# Substitutions in an antibody Fv against a DUF2442 domain-containing protein

The target is a bacterial DUF2442 domain-containing protein: MSSLRAKINNVVVGRDTLNVELADGRVITAPLTWYPTLLQATAKQLRRWKPCGAGTGIHWPDLDYHLSVEGLLRGSPEAEGVTRRLLVDL

The starting Fv, with its heavy and light chains each numbered sequentially: VH: EVQLVESGGGLVQPDGSLRLSCAVSGYSVTSVFRWNWIRQTPGKGLEWVASVITKDVTNYNPSVKGRITISRDGSKNTFYLQMNSLRAEDTAVYYCAKDRDSSGDESFDVWGQGTLVTVSS VL: DIQLTQSPSSLSASVGDRVTITCRASKSLSDVGINYLNWYQQKPGRAPKLLIYAASNLQSGVPSRFSGSGSGTHFTLTISSLQPEDFATYYCQQYDIRPLTFGQGTKVEIK

Folding the sequences together gives this model.
């Protein structure tokens, strides 16, 4: 139905939240602290997102980082190992 | 009203260590803002040193790599700059500062009064 | 690193004058209509004060005689009618790429 595969209309990284607007009218809001890669990024890197996975995922090319609508709906935070590697490299 | 107050500056010997403190009032240091240290010398002007967001998310100027650590303490509503292996070029007025209320926008809208660090020759 | 060079390094002007300060970046600070440049004012013995963010947005509480413009690698701060309290040093700062960097400053002296 209105499923885990709804397409993305917009993505806004706010002060302390990630906000994802879906084509079916839902807005997913998640704590930004779940995504250290996004916390690490510059404003420019965060604004340069694009849809992926036929519109059901978010890609930040400058960060080589992806999130899915399914993962956002399940409340899946960023994997800890990925976070540590990125912080060390940066 | 958010206020920032630096302390811990002073005279230190070369290769010495010093910890600066920035006491935050009117807001929680554990809020998801970038809490920053910026230093100023008469010759080199303003230089961004480091930022802390969470205990695991920090940013450093490469110029201070390996010698400086930024951290925060929510229980004291304070963030810190630990400086080691100090050199003459580290002599500066150190300001703490807060980013504006937009995520990722590194515009410093509240500053402390500054604390002087002098590394003797 | 992005280098910011301000012009002039210092200037003297009279109350009421129009003052323009230039900041040039070693790389474009613009992306999709957003300009990653701020302006600060610093008076002697005091911390810097944010005047302009994102090249052209006036910070709350800053007088409307201050304005910012520009894009790409060329930005200006304008004071439309200089007042005695505007005696200060002015800095540009970029937040496009880390490390964050500041211009060397422009000192404005009242004649």
């Amino acid at each position: 139905m209105s499923s885990l595969r709804a397409k993305i209309n917009n993505v806004v990284v706010g002060r302390d939240t990630l906000n994802v607007e879906l084509a079916d009218g839902r807005v997913i809001t998640a704590p930004l602290t779940w995504y250290p890669t996004l916390l690490q990024a510059t404003a420019k890197q965060l604004r340069r997102w694009k849809p992926c996975g036929a519109g059901t995922g978010i890609h930040w090319p400058d960060l080589d980082y992806h999130l899915s609508v399914e993962g956002l709906l399940r409340g899946s935070p960023e994997a800890e190992g990925v976070t540590r590697r990125l912080l060390v490299d940066l | 009203e958010v206020q920032l107050v630096e302390s811990g500056g002073g005279l230190v010997q070369p290769d010495g260590s010093l910890r600066l403190s920035c006491a935050v009032s009117g807001y929680s240091v554990t809020s998801v803002f970038r809490w920053n240290w910026i230093r100023q010398t008469p010759g080199k002007g303003l230089e961004w040193v480091a930022s802390v967001i969470t205990k695991d998310v920090t940013n450093y100027n490469p110029s201070v790599k390996g010698r400086i650590t930024i951290s925060r303490d929510g229980s004291k509503n304070t963030f810190y700059l630990q400086m080691n292996s100090l050199r003459a070029e580290d002599t500066a007025v150190y300001y703490c500062a807060k980013d504006r209320d937009s995520s990722g926008d590194e515009s410093f809208d509240v500053w402390g009064q500054g604390t002087l660090v002098t590394v003797s020759s | 690193d992005i280098q910011l060079t301000q012009s002039p390094s210092s200037l003297s002007a009279s109350v009421g004058d129009r003052v323009t300060i230039t900041c040039r970046a070693s790389k474009s600070l613009s992306d999709v209509g957003i300009n990653y440049l701020n302006w600060y004012q610093q008076k002697p013995g005091r911390a810097p004060k944010l005047l302009i963010y994102a090249a052209s947005n006036l910070q709350s509480g800053v007088p409307s005689r201050f304005s910012g413009s520009g894009s790409g690698t060329h930005f200006t701060l304008t004071i439309s009618s200089l007042q005695p309290e505007d005696f200060a040093t002015y800095y540009c700062q970029q937040y496009d790429i880390r490390p964050l960097t500041f211009g060397q400053g422009t000192k404005v002296e009242i004649k």

Every structure and every effect on binding described here comes from a computer model's assessment of the interface, and none has been measured.

## 1. Changes in CDR-H3 and CDR-L3

Does heavy S103M + light D96N improve complementarity with the target?

Prediction: No, modelled binding worsens. The starting design remains the template, the best design so far and the one on which each mutant is built.

Heavy S103 only skims the target, whereas methionine lies against target V13, R15, L32 and L39. Light N96 hydrogen-bonds to target K44 but, being neutral, gives up the aspartate's salt bridge. The backbone of heavy T58 also loses its hydrogen bond to target Q40. These polar losses may outweigh the added packing.

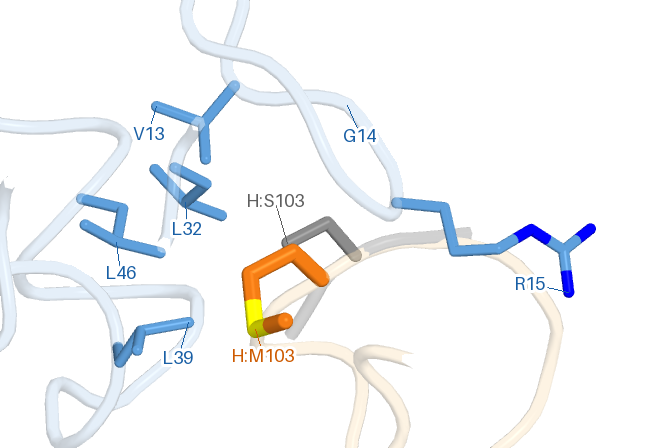
Heavy S103M beside target V13, R15, L32 and L39, with the old side chain gray, the new one orange and target residues blue. Throughout, dashed lines are the polar contacts of just the one model drawn; the text goes by what most predictions agree on, which may be fewer bonds.

## 2. Changes in CDR-H2, CDR-H3 and CDR-L3

Would you expect heavy V57L + heavy D105F + light D96Y to destabilise the complex?

Prediction: Yes, the complex is likely destabilised, and the template is kept.

Heavy L57 retains valine's contacts with target P36, L39 and Q40 and also reaches L87. However, heavy F105 trades a salt bridge with target R47 for a glancing contact with A43, and light Y96 rests on target K44 without pairing with its charge. Removing acids that face basic residues is a plausible cost.

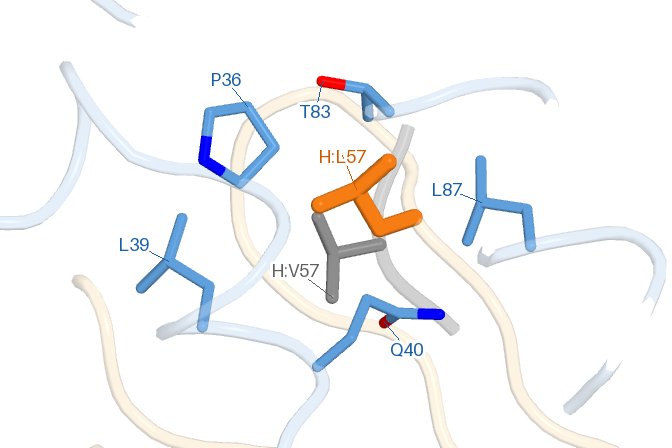
Heavy V57L with target P36, L39, Q40 and L87.

## 3. Changes in CDR-H1 and CDR-H2

Does heavy F33W + heavy T54Y reduce binding to the target?

Prediction: Yes, it sharply reduces predicted binding, so neither substitution is retained.

In the template, heavy F33 rests against target R15, and heavy T54 grazes target L39. The mutant cannot be placed reliably on the target, leaving its contacts unknown. Both side chains grow, so crowding is possible at either site.

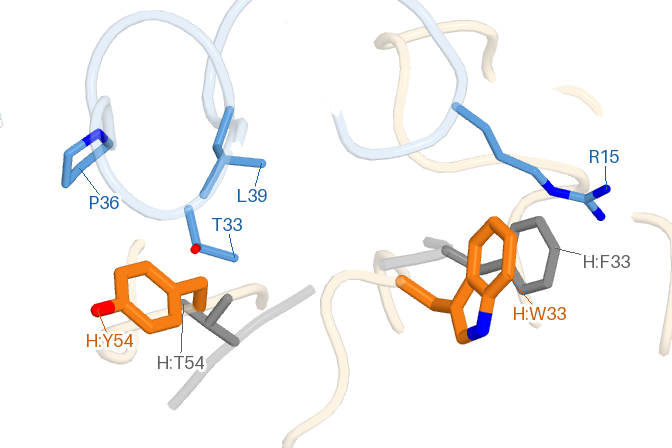
Heavy F33W + heavy T54Y near target R15, T33, P36 and L39.

## 4. Changes in CDR-H1, CDR-H3 and CDR-L3

Does heavy Y27T + heavy D105V + light D96Y strengthen or weaken the complex?

Prediction: It greatly weakens the modelled complex, and the template stands.

Before the change, heavy Y27 hydrogen-bonds to target R15, while heavy D105 and light D96 form salt bridges with target R47 and K44, respectively. No dependable binding arrangement emerges afterwards. Valine and tyrosine cannot replace the negative charges, and threonine may be too short to reach target R15.

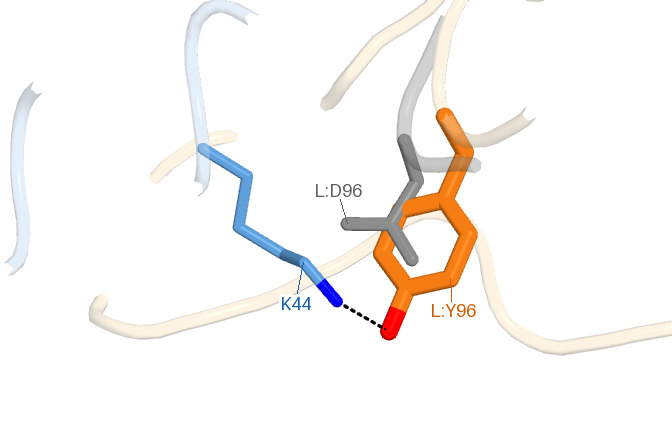
Light D96Y next to target K44.

## 5. Changes in CDR-H1 and CDR-L3

Does heavy V32D + light R98S improve the fit at the interface?

Prediction: No, computed binding is far worse, and the mutant is set aside.

Heavy V32 sits against target D16, so an aspartate here could bring like charges together. Light R98 hydrogen-bonds to the backbone of target Q40 and A41 and leans on T42, a reach serine probably lacks. Either change could be responsible, but the mutant's position is too uncertain to tell.

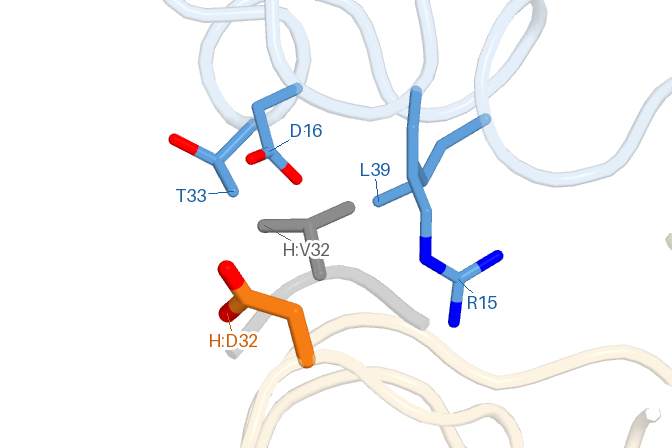
Heavy V32D with target R15, D16, T33 and L39.

## 6. Changes in CDR-H3 and CDR-L1

Would you expect heavy G104E + light I34K to destabilise the complex?

Prediction: No, the complex is likely stabilised. This mutant becomes the template.

Heavy E104 only brushes target A43, as glycine does, and light K34 lies along target R47, as isoleucine does. Elsewhere, the backbone of light V32 gains a hydrogen bond to target R47, while heavy Y27 loses its bond to target R15. These contacts do not clearly explain the gain, especially with a lysine now beside an arginine.

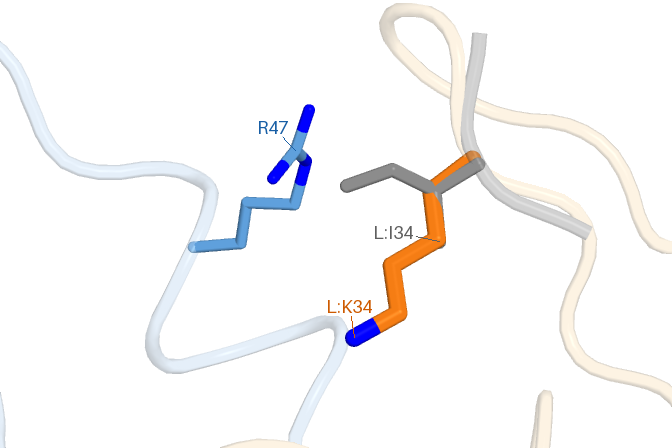
Light I34K alongside target R47.

## 7. Changes in CDR-H2 and CDR-H3

Does heavy V57H + heavy S103L reduce binding to the target?

Prediction: No, it increases predicted binding, and both substitutions join the template.

Heavy H57 preserves the packing against target P36, L39 and Q40 and adds a hydrogen bond to the P36 backbone, which valine's side chain cannot make. Heavy S103, which in the template hydrogen-bonds to the backbone of target V13 and G14, gives way to a leucine in hydrophobic contact with target L39.

Heavy D101 also gains a salt bridge with target R15, and heavy V32 gains packing with target L32 and a backbone hydrogen bond to D16. Both new side chains seem suited to the patch around target L39, though their contributions cannot be separated.

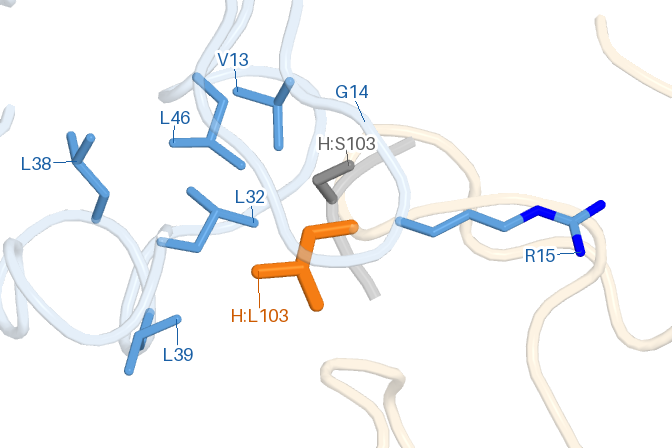
Heavy S103L among target V13, G14, L32, L39 and L46.

## 8. Changes in CDR-L1

Does light D31K + light Y36R strengthen or weaken the complex?

Prediction: It is expected to weaken it severely, so the template is unchanged.

Light D31 forms a salt bridge with target R48 and touches K44, while light Y36 covers target A43 and K44. The mutant has no trustworthy placement. Added positive charge facing target K44, R47 and R48 probably causes repulsion, on top of removing an acid and an aromatic ring.

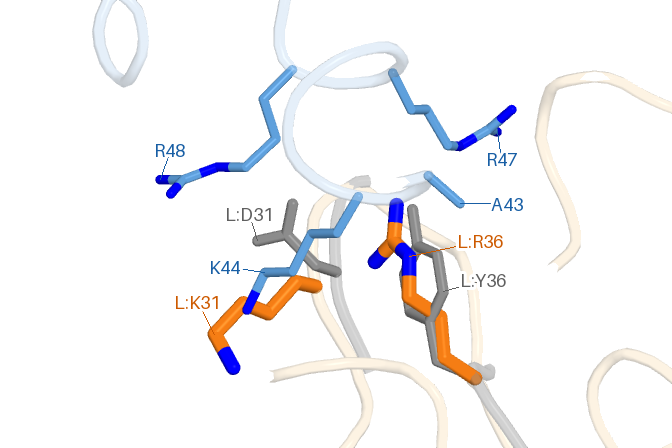
Light D31K + light Y36R, overlaid on the template's pose, with target A43, K44, R47 and R48.

## 9. Changes in CDR-H1 and CDR-H3

Does heavy T30S + heavy D101S improve complementarity with the target?

Prediction: No, modelled binding is about the same, and the template is kept.

Neither threonine nor serine at heavy 30 makes lasting contact. Heavy S101 gives up the salt bridge with target R15, while heavy Y27 settles against that arginine and light Y36 slips off target A43. The bridge may contribute little, or the new packing may offset its loss.

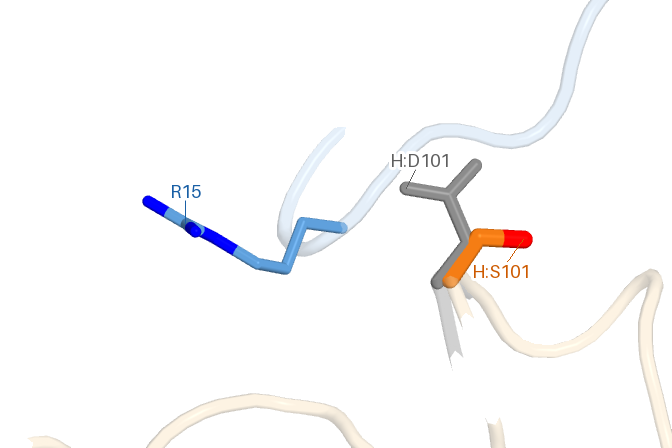
Heavy D101S beside target R15.

## 10. Changes in CDR-H2, CDR-H3 and CDR-L1

Would you expect heavy T58S + heavy L103W + light Y36I to destabilise the complex?

Prediction: Yes, it is likely to be much less stable. Nothing is carried forward.

The template's heavy T58 bonds to target Q40 through its backbone, which serine could also do. Tryptophan may be too bulky where heavy L103 meets target L39, and isoleucine lacks the flat ring that light Y36 lays on target A43 and K44. Without a reliable model of the mutant complex, these remain inferences.

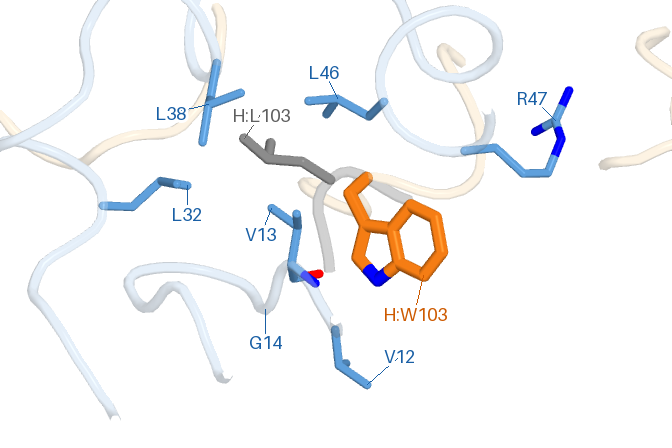
Heavy L103W among target V13, L32, L38 and L46.

## 11. Changes in CDR-H3, CDR-L1 and CDR-L3

Does heavy D105E + light Y36F + light Y95K reduce binding to the target?

Prediction: Yes, computed binding falls steeply, and the template stays.

In the template, light Y36 and Y95 both contact target A43, Y36 also meets target K44, and heavy D105 now just grazes target A43. The new contacts cannot be established. Light Y95K is chemically the most drastic change, replacing a ring with a positive charge near a basic helix, but its effect is not isolated.

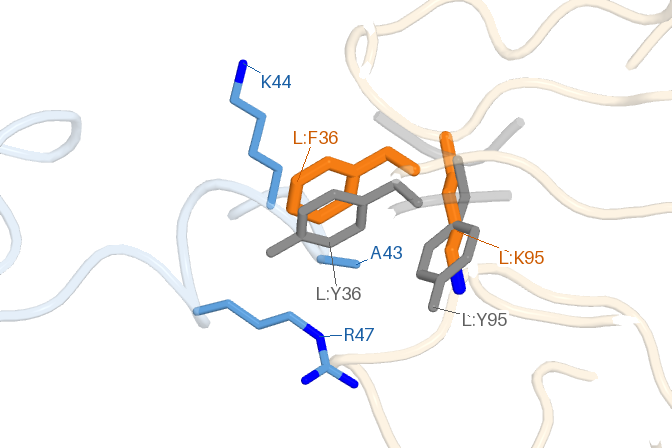
Light Y36F + light Y95K facing target A43, K44 and R47.

## 12. Changes in CDR-H1, CDR-L1 and CDR-L3

Does heavy F33L + light Y36F + light Y95A strengthen or weaken the complex?

Prediction: It weakens the modelled complex and is not adopted.

Heavy L33 loses the ring's contact with target R15, and light A95 no longer reaches target A43. Light F36 stays on target K44 but shifts from A43 to R47. Heavy E104 gains contacts with target R47, apparently too little to compensate for the missing aromatic packing.

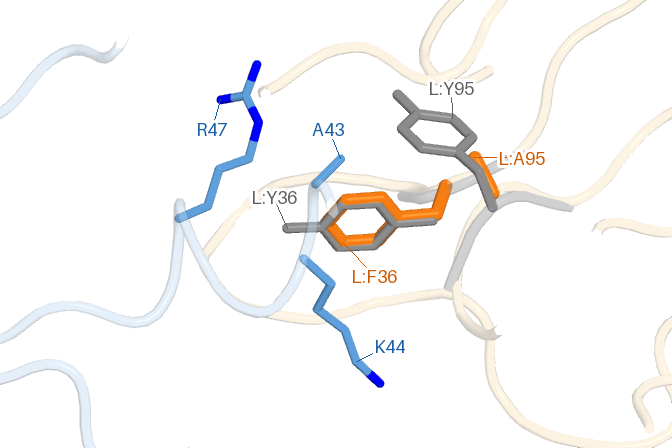
Light Y36F + light Y95A facing target A43, K44 and R47.

## 13. Changes in CDR-H1, CDR-H3 and CDR-L1

Does heavy R34Q + heavy E104G + light K34I improve the fit at the interface?

Prediction: No, predicted binding is much worse, leaving the template in place.

Heavy R34 hydrogen-bonds to the backbone of target A41, heavy E104 now does the same with target V13, and light K34 flanks target R47. The mutant yields no well-defined complex. It reverses the favorable pair from mutant 6, which probably explains part of the drop, and the shorter glutamine may also fail to reach target A41.

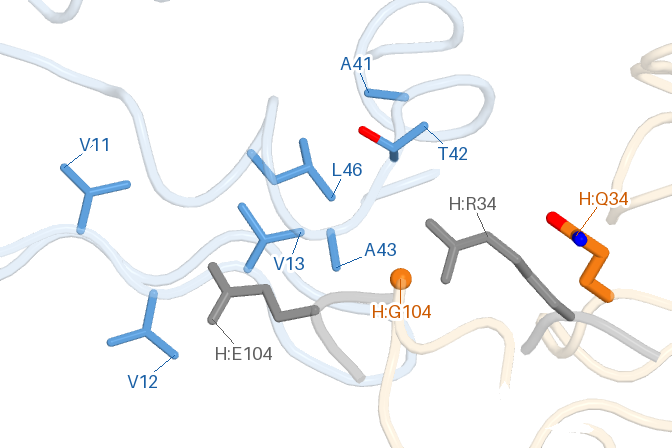
Heavy R34Q + heavy E104G with target V13, A41, A43 and L46.

## 14. Changes in CDR-H1, CDR-H2 and CDR-L1

Would you expect heavy V32D + heavy H57V + light D31E to destabilise the complex?

Prediction: Yes, a large loss of stability is expected, so the template holds.

Heavy D32 loses valine's contacts with target D16 and L32, consistent with repulsion between acids. Heavy V57 still meets target L39 and Q40 but neither bonds to nor rests against P36. Light E31 keeps the salt bridge with target R48 and adds another with R47, making it a less obvious culprit. Heavy R34, S102 and E104 all lose hydrogen bonds to the target backbone, suggesting a wider disturbance.

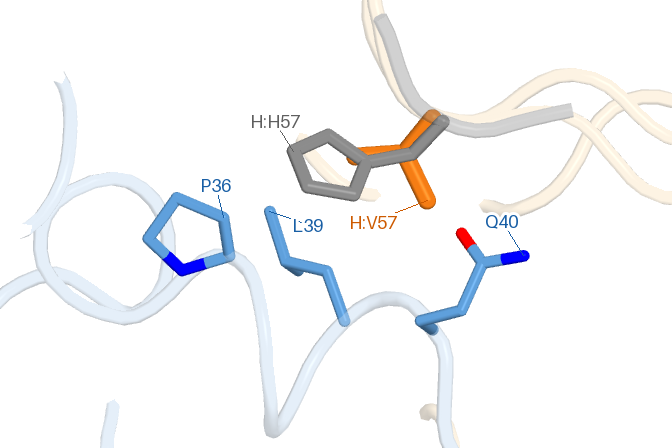
Heavy H57V with target P36, L39 and Q40, the template overlaid on the mutant's pose.

## 15. Changes in CDR-H1 and CDR-H2

Does heavy T30S + heavy S31P + heavy I53V reduce binding to the target?

Prediction: No, it increases modelled binding, and the mutant becomes the template.

Heavy P31 turns a marginal contact with target D16 into packing, and the smaller heavy V53 does likewise with target L39. Heavy S30, also present in the neutral mutant 9, only brushes target R15. Heavy Y27 gains packing with that arginine, heavy S28 a backbone hydrogen bond to it, and heavy V32 contact with target T33.

The heavy D101 salt bridge disappears, as do the heavy V32 bond to target D16 and the light Y36 contact with target A43. Proline may hold CDR-H1 in a helpful shape, but it is never tested alone.

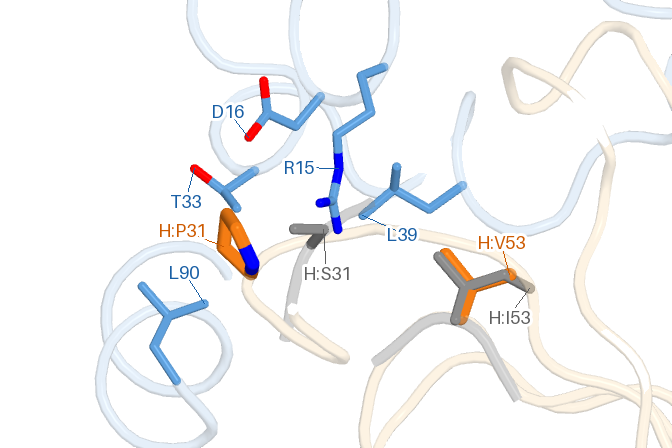
Heavy S31P + heavy I53V with target R15, D16, T33 and L39, the earlier binder overlaid on the mutant's pose.

## What does this target want from a binder?

The best design overall is mutant 15, predicted to bind far better than the start and modelled with a confident interface. It carries heavy T30S + S31P + I53V + V57H + S103L + G104E, together with light I34K.

Its sequence is: VH: EVQLVESGGGLVQPDGSLRLSCAVSGYSVSPVFRWNWIRQTPGKGLEWVASVVTKDHTNYNPSVKGRITISRDGSKNTFYLQMNSLRAEDTAVYYCAKDRDSLEDESFDVWGQGTLVTVSS VL: DIQLTQSPSSLSASVGDRVTITCRASKSLSDVGKNYLNWYQQKPGRAPKLLIYAASNLQSGVPSRFSGSGSGTHFTLTISSLQPEDFATYYCQQYDIRPLTFGQGTKVEIK

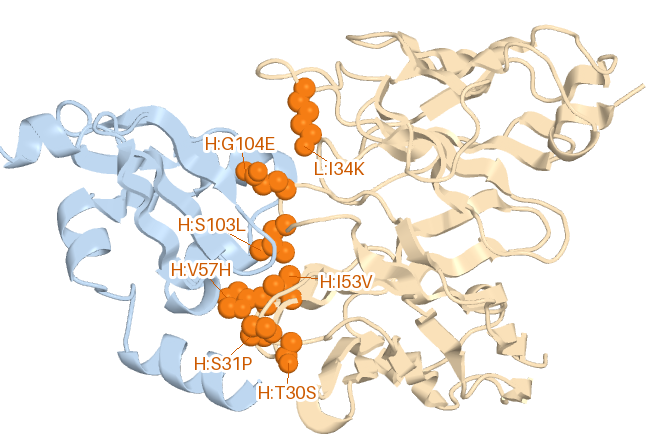
The whole final complex, with the target pale blue, the binder pale orange and side chains that differ from the start as orange spheres.

Because every mutant combines substitutions, preferences at single positions are inferred. Around target P36, L39 and Q40, the predictions favor moderately sized hydrophobic residues at heavy 53 and 103, and a histidine at heavy 57 that both packs and hydrogen-bonds. They also favor keeping heavy R34 and light R98, whose long side chains reach the target backbone around A41, and heavy S102 and E104 against target V13.

Near target R15 and D16, the favored design offers rings and nonpolar surface through heavy Y27, P31, V32 and F33, while the heavy D101 salt bridge appears dispensable. Along target A43 to R48, the predictions favor acids at light 31 and 96 and tyrosines at light 36 and 95, although light K34 is accommodated beside target R47.

The changes to avoid, each seen only in mutants with poorer predicted binding, are an acid at heavy 32, tryptophan at heavy 33 or 103, positive charge at light 31, 36 or 95, and replacement of light D96, heavy D105 or either backbone-binding arginine.